The target is a peptidase M4 C-terminal domain-containing protein from Paramoeba aestuarina, and the sequence used here may be just one domain of it. The binder is a nanobody of 115 residues.

Target sequence: MRGTADNGGVHENSGIANLAYVLTVQGGVQPQLKSDEYVIPVGVTMSQQIYYLGFTHYLGHTSDFVDARVATVQAANTLYPDNYQVVDSTGNAWTAVGVVENN

Starting nanobody: QVQLQESGGGLVQAGGSLRLSCAASGSIGTKYYMTWYRQAPGKQREWVATMKSSGGINYASSVEGRFTLSRDNAKNTVYLQMNSLKPEDTAVYYCNLVDARGNYWGQGTQVTVSS

The site is a mostly helical surface that includes target H57, Y58 and the stretch from V66 to T78, bordered by loop residues such as D64, P81 and E101. Both chains are numbered sequentially, so nanobody positions follow no antibody numbering scheme. Every structure and binding effect described here is predicted by computation, not measured. Each mutant is made from, and compared with, the best design so far, called the template.

What does A100->E do in the nanobody's CDR3? Predicted binding is weaker. The alanine rests against target E101 and hydrogen-bonds through its backbone to target R69, whereas the mutant has no reliable pose. A glutamate probably suffers from having the like charge of E101 so close.

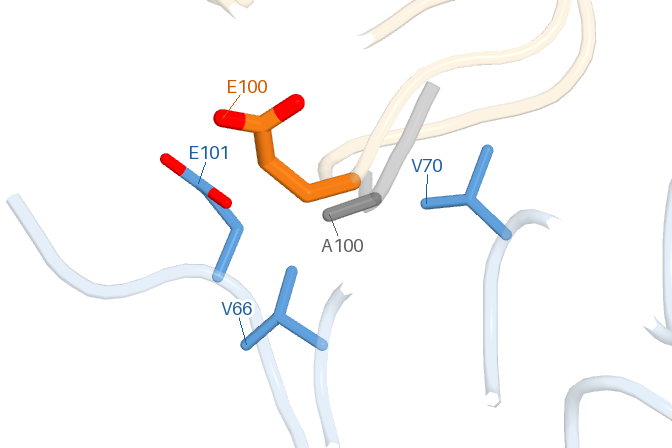
A100->E laid onto the template's pose near target V66, V70 and E101, with the old side chain gray, the new one orange and target residues blue. Throughout, dashed lines are the polar contacts of just the one model drawn; some don't hold up in repeat predictions, and the text doesn't count them.

How does the CDR3 pair R101->K/N103->H fare? It makes predicted binding much weaker. In the template, binder R101 leans on target E101 and binder N103 hydrogen-bonds to target N77. The mutant cannot be placed with confidence, and although lysine keeps the positive charge, either replacement could be responsible.

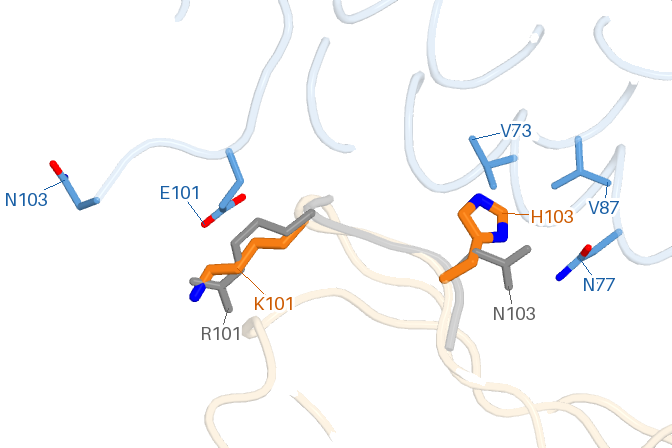
R101->K/N103->H laid onto the template's pose, with target V73, N77, V87, E101 and N103.

What about N103->M alone? Predicted binding is far weaker, and no dependable pose emerges. Methionine lacks the amide with which binder N103 hydrogen-bonds to target N77, which suggests that this polar pairing helps hold CDR3 in place.

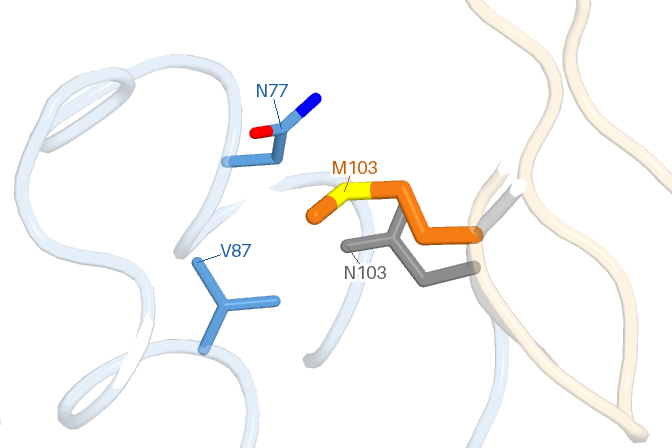
N103->M beside target N77 and V87.

What follows from K52->Q in CDR2? Predicted binding is stronger. Glutamine keeps the lysine's hydrogen bond to the backbone of target Y58. Elsewhere, binder V98 gains contact with target Q74, while binder A100 loses its backbone bond to R69. A neutral donor may be cheaper to bury than a charged one, though the contacts do not settle the cause. This mutant becomes the template.

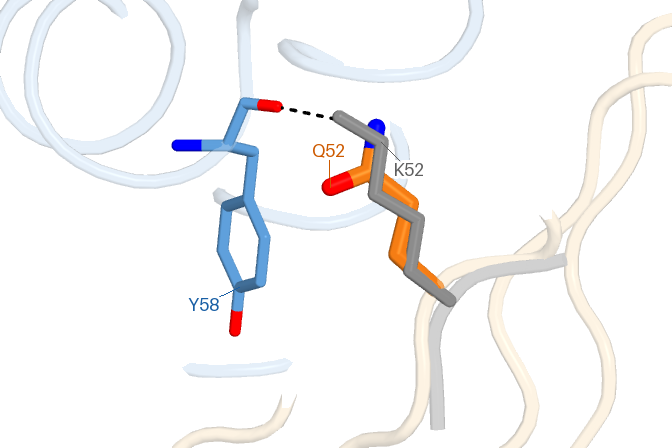
K52->Q beside target Y58.

How does K31->Y/V98->L compare? The result is much weaker predicted binding, with no trustworthy pose. Binder K31 in CDR1 forms a salt bridge with target D67, and V98 in CDR3 sits against target V73 and Q74. Tyrosine gives up the charge pairing and leucine may crowd the helix, but their effects cannot be separated.

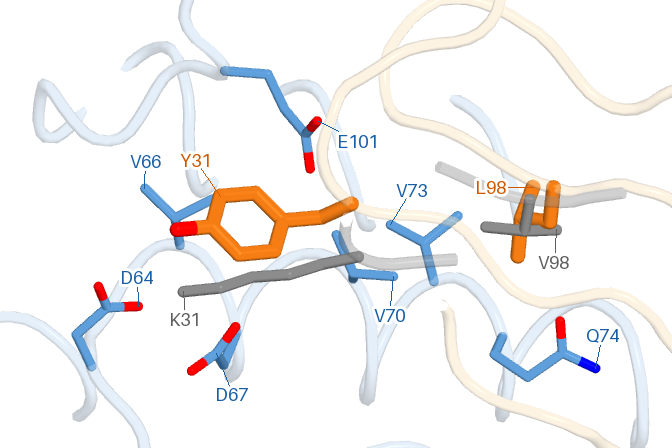
K31->Y/V98->L among target D64, D67, V70, V73 and Q74.

What happens with Y33->H/A100->W? Predicted binding strengthens. In CDR1, histidine keeps the tyrosine's bond to the backbone of target Y58 and its fit against Y58, V70, A71 and Q74, and adds a hydrogen bond to Q74. In CDR3, tryptophan covers target V100 as well as E101, and the backbone bond to R69 returns. Binder T30 gains hydrogen bonds to E101 and K31 meets target V66, while framework Y37 loses its bonds to target N77 and its contact with P81. Neither replacement can be credited alone, and both enter the template.

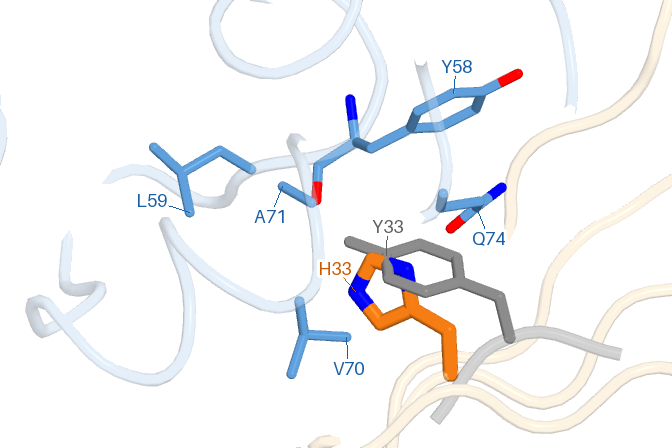
Y33->H with target Y58, L59, V70, A71 and Q74.

What is the effect of G29->N in CDR1? Predicted binding is much weaker. The glycine only grazes target E101, yet the mutant has no convincing pose. So faint a contact cannot explain this, but the loop may need a backbone shape that glycine adopts most easily.

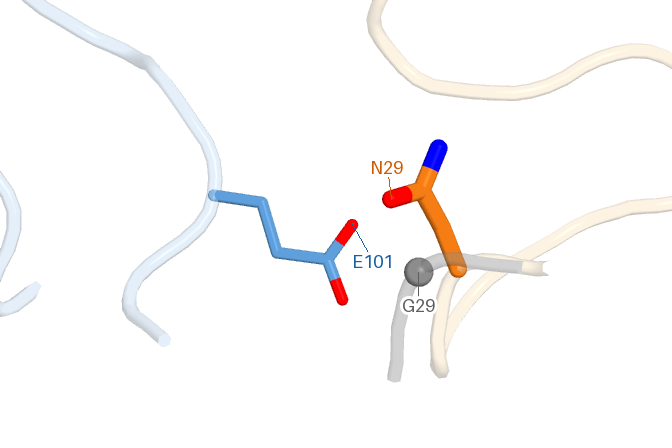
G29->N near target E101.

Where does Y32->K/N103->G lead? It leads to far weaker predicted binding. Binder Y32 in CDR1 just brushes target V70, while N103 bonds to target N77 and rests on V87. Neither new residue keeps a lasting contact, and other contacts shift, with framework R45 leaving target P81 and W47 leaving Y58. Losing the asparagine fits the N103->M result, although the lysine may contribute.

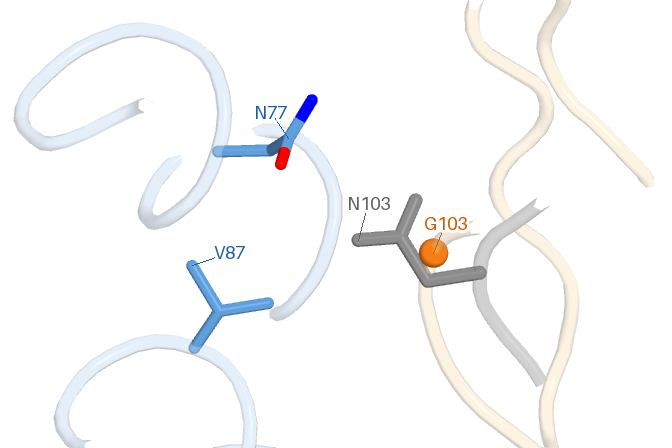
N103->G with target N77 and V87.

How does T50->L/W100->Y turn out? Predicted binding weakens sharply. Binder T50 in CDR2 hydrogen-bonds to target Q74, and W100 lies on target V100 and E101. In the mutant, L50 meets target Y38 instead, Y100 skims target P31, and CDR1 loses its bonds to E101. The nanobody appears to have moved to another patch, perhaps partly because leucine cannot hydrogen-bond to Q74.

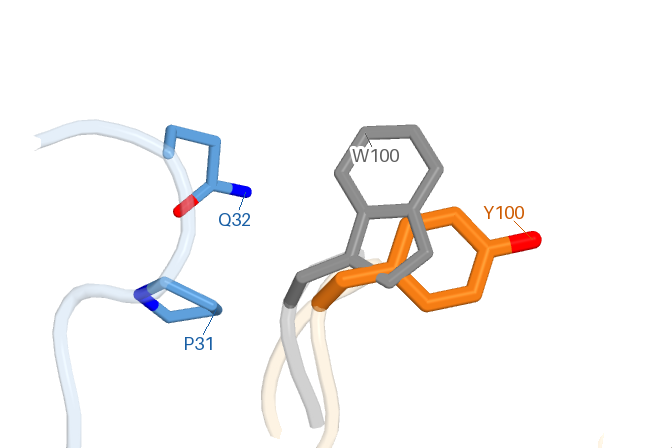
W100->Y near target P31 and Q32, with the old binder laid onto the new pose.

What comes of G29->S/N96->I? Much weaker binding is predicted, and the pose is uncertain. In this template, binder G29 and CDR3's N96 only lightly touch target E101 and N77, respectively. Serine may restrict the CDR1 loop, and isoleucine puts a nonpolar group beside an amide, but neither is tested alone.

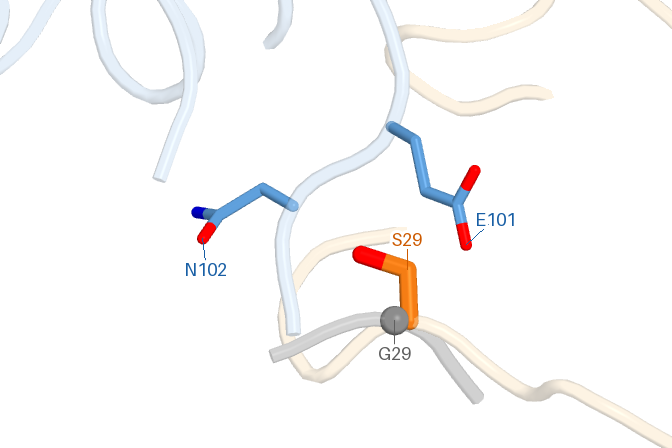
G29->S near target E101 and N102.

And G29->P on its own? Predicted binding is far weaker. Proline grazes target E101 just as glycine does, and binder W100 even gains a hydrogen bond to E101, so the contacts do not account for the loss. Proline's rigid backbone is consistent with the idea that this position needs glycine's freedom.

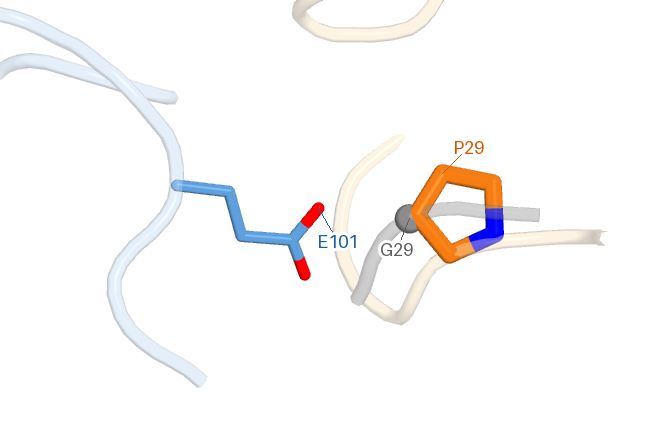
G29->P near target E101.

What does G29->N/T35->D bring? It brings much weaker predicted binding and no reliable pose. Binder T35, in CDR1, is only in slight contact with target Q74 here, and aspartate would put a charge beside it. Since G29->N is already very costly alone, the mutant says little about position 35.

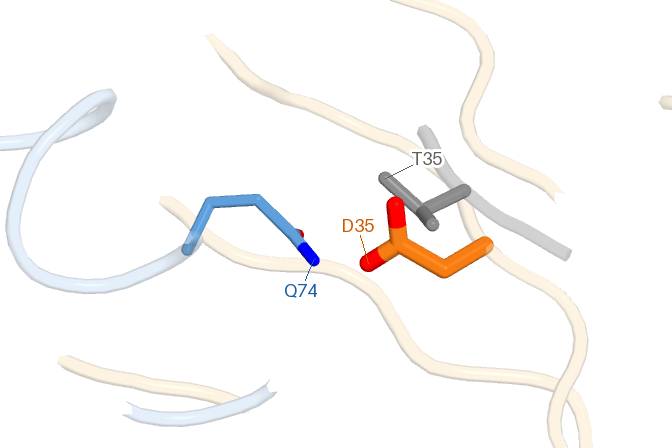
T35->D beside target Q74.

What changes with T30->I/N96->T? Predicted binding becomes far weaker. In CDR1, isoleucine keeps the backbone bond to target E101 but trades the threonine's side-chain hydrogen bond for simple packing. Binder T96, like N96, hardly reaches target N77. The framework gains contacts, including a salt bridge from R45 to target D82, while H33 loses target A71 and W47 loses Y58. The missing hydroxyl at position 30 is a plausible cause, though it is not isolated.

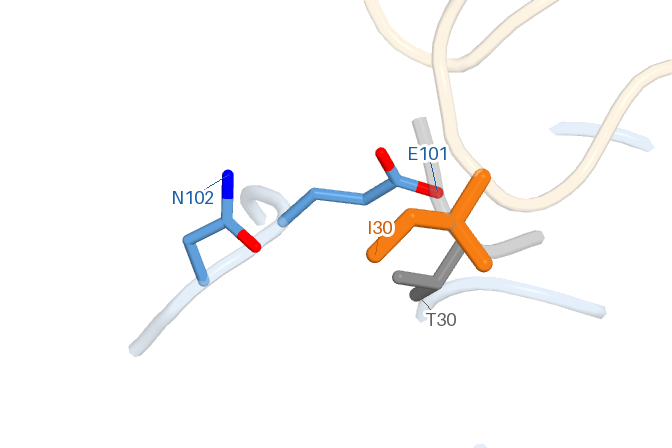
T30->I with target E101 and N102.

How does D99->F/N103->L perform in CDR3? Predicted binding is much weaker, with no settled pose. Binder D99 has only a glancing contact with target V70, whereas N103 bonds to target N77 and touches V87. Leucine is close to asparagine in size but cannot make that bond, echoing the methionine result. The phenylalanine's share is unknown.

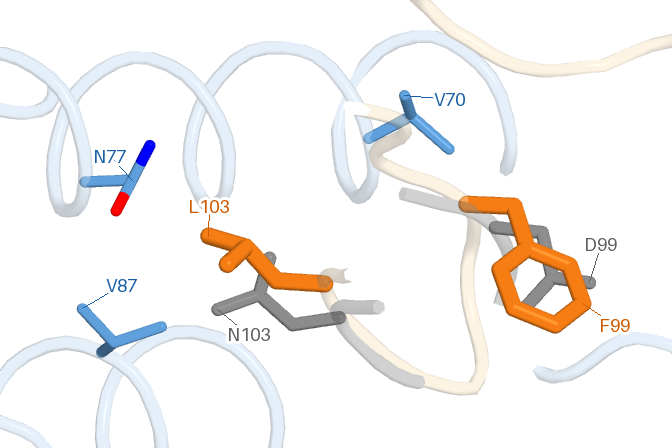
D99->F/N103->L with target V70, N77 and V87.

What results from I57->K/W100->A? Stronger binding is predicted. Position 57 in CDR2 has no lasting target contact as either residue. Alanine at 100 gives up target V100 but retains the contact with E101 and the backbone bond to R69. Binder N58 gains a hydrogen bond to the backbone of target H57 and binder R101 settles against E101, while K31 loses a backbone bond to E101. The large ring is evidently dispensable here, although the gain cannot be assigned to either replacement. Both are carried into the template.

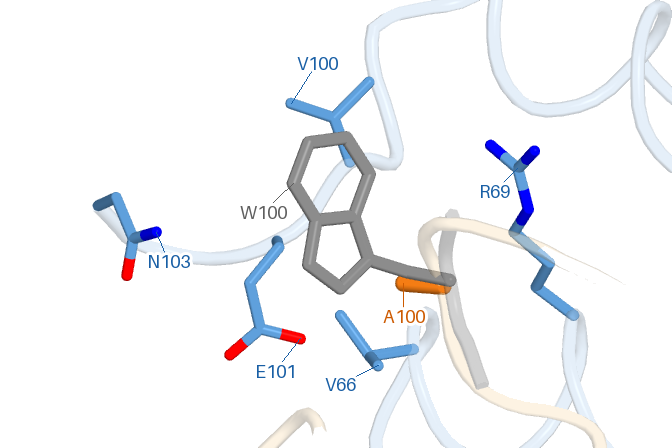
W100->A with target V66, R69, V100, E101 and N103.

What does T30->A/T35->H do in CDR1? Predicted binding is far weaker, and the mutant cannot be confidently positioned. In the template, T30 hydrogen-bonds to target E101 and T35 to target Q74. Alanine removes one hydroxyl and histidine swaps the other for a bulkier ring, so either could disturb the fit.

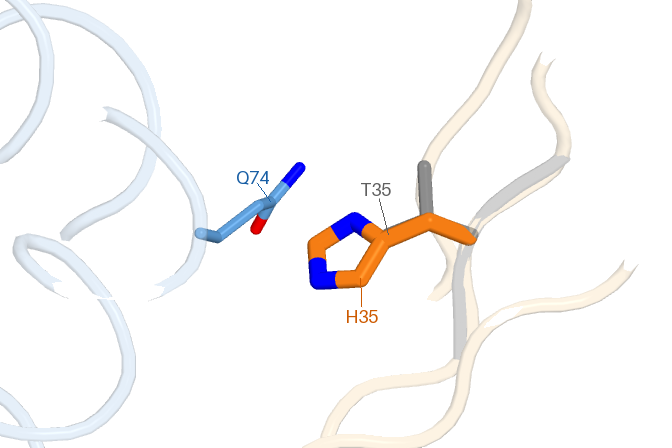
T35->H laid onto the template's pose beside target Q74.

How about H33->Q/D99->E? This pair gives much weaker predicted binding and no credible pose. Binder H33 bonds to target Q74 and the Y58 backbone while nestling among Y58, V70, A71 and Q74, whereas D99 scarcely meets V70. Glutamine can hydrogen-bond but lacks a flat ring, which may matter here. The longer acid at 99 could also contribute.

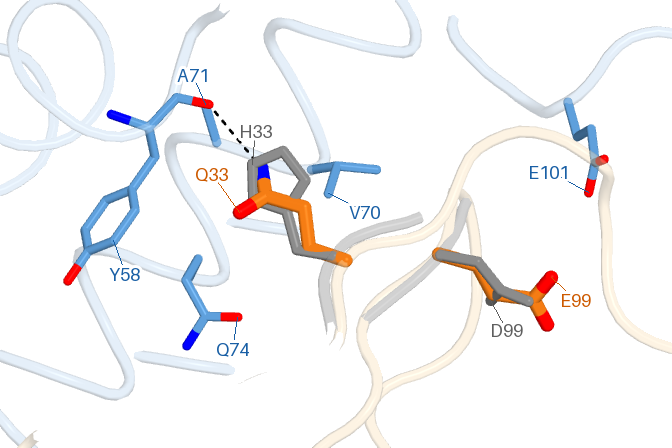
H33->Q/D99->E among target Y58, V70, A71, Q74 and E101.

What happens with T50->P/V98->Y? Predicted binding weakens greatly, again without a dependable pose. Binder T50 bonds to and rests against target Q74, and V98 fits against target V70 and V73. Proline removes the hydroxyl and may distort the strand, while tyrosine may be too large for the valine's space. Either could explain the loss.

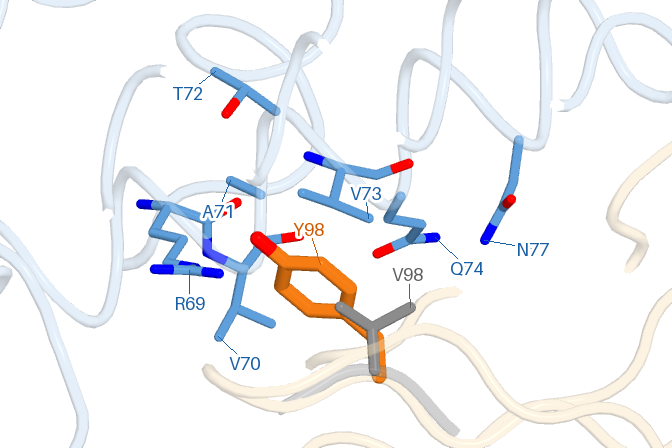
V98->Y laid onto the template's pose, with target R69, V70, V73, Q74 and N77.

The best design overall carries Y33->H/K52->Q/I57->K, with position 100 back at its original alanine. Its predicted binding is much stronger than that of the starting nanobody, and its interface is modelled with confidence.

Final nanobody: QVQLQESGGGLVQAGGSLRLSCAASGSIGTKYHMTWYRQAPGKQREWVATMQSSGGKNYASSVEGRFTLSRDNAKNTVYLQMNSLKPEDTAVYYCNLVDARGNYWGQGTQVTVSS

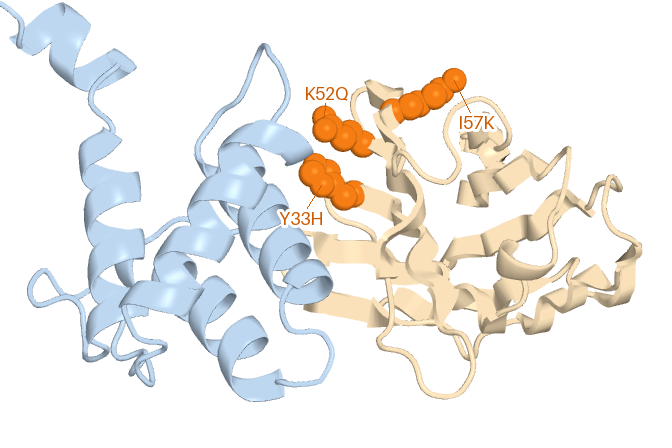
The final complex, with the target pale blue, the binder pale orange and side chains that differ from the start shown as orange spheres.

Against this target, the predictions favor compact polar side chains around the helix that bears Q74 and N77. Binder H33, T35 and T50 hydrogen-bond to target Q74, while binder N96 and N103 bond to target N77. A ring at 33 and a small hydrophobic valine at 98 cover the patch around target V70, and framework Y37, R45, W47 and W105 extend the contact over target N77, T78 and P81.

At the edges, the predictions favor glutamine over lysine at binder 52, facing the backbone of target Y58, with binder N58 bonding to the backbone of target H57. The best design also keeps a positive K31 for target D64 and D67, and a hydroxyl at 30 and an arginine at 101 for target E101. Alanine is sufficient at binder 100.

The clearest things to avoid, judged from single replacements, are asparagine or proline in place of binder G29, methionine in place of binder N103, and glutamate at 100 beside the target's E101. Paired replacements argue more tentatively against enlarging V98, removing the ring at 33 or the charge at 31, and giving up the threonines at 30, 35 and 50.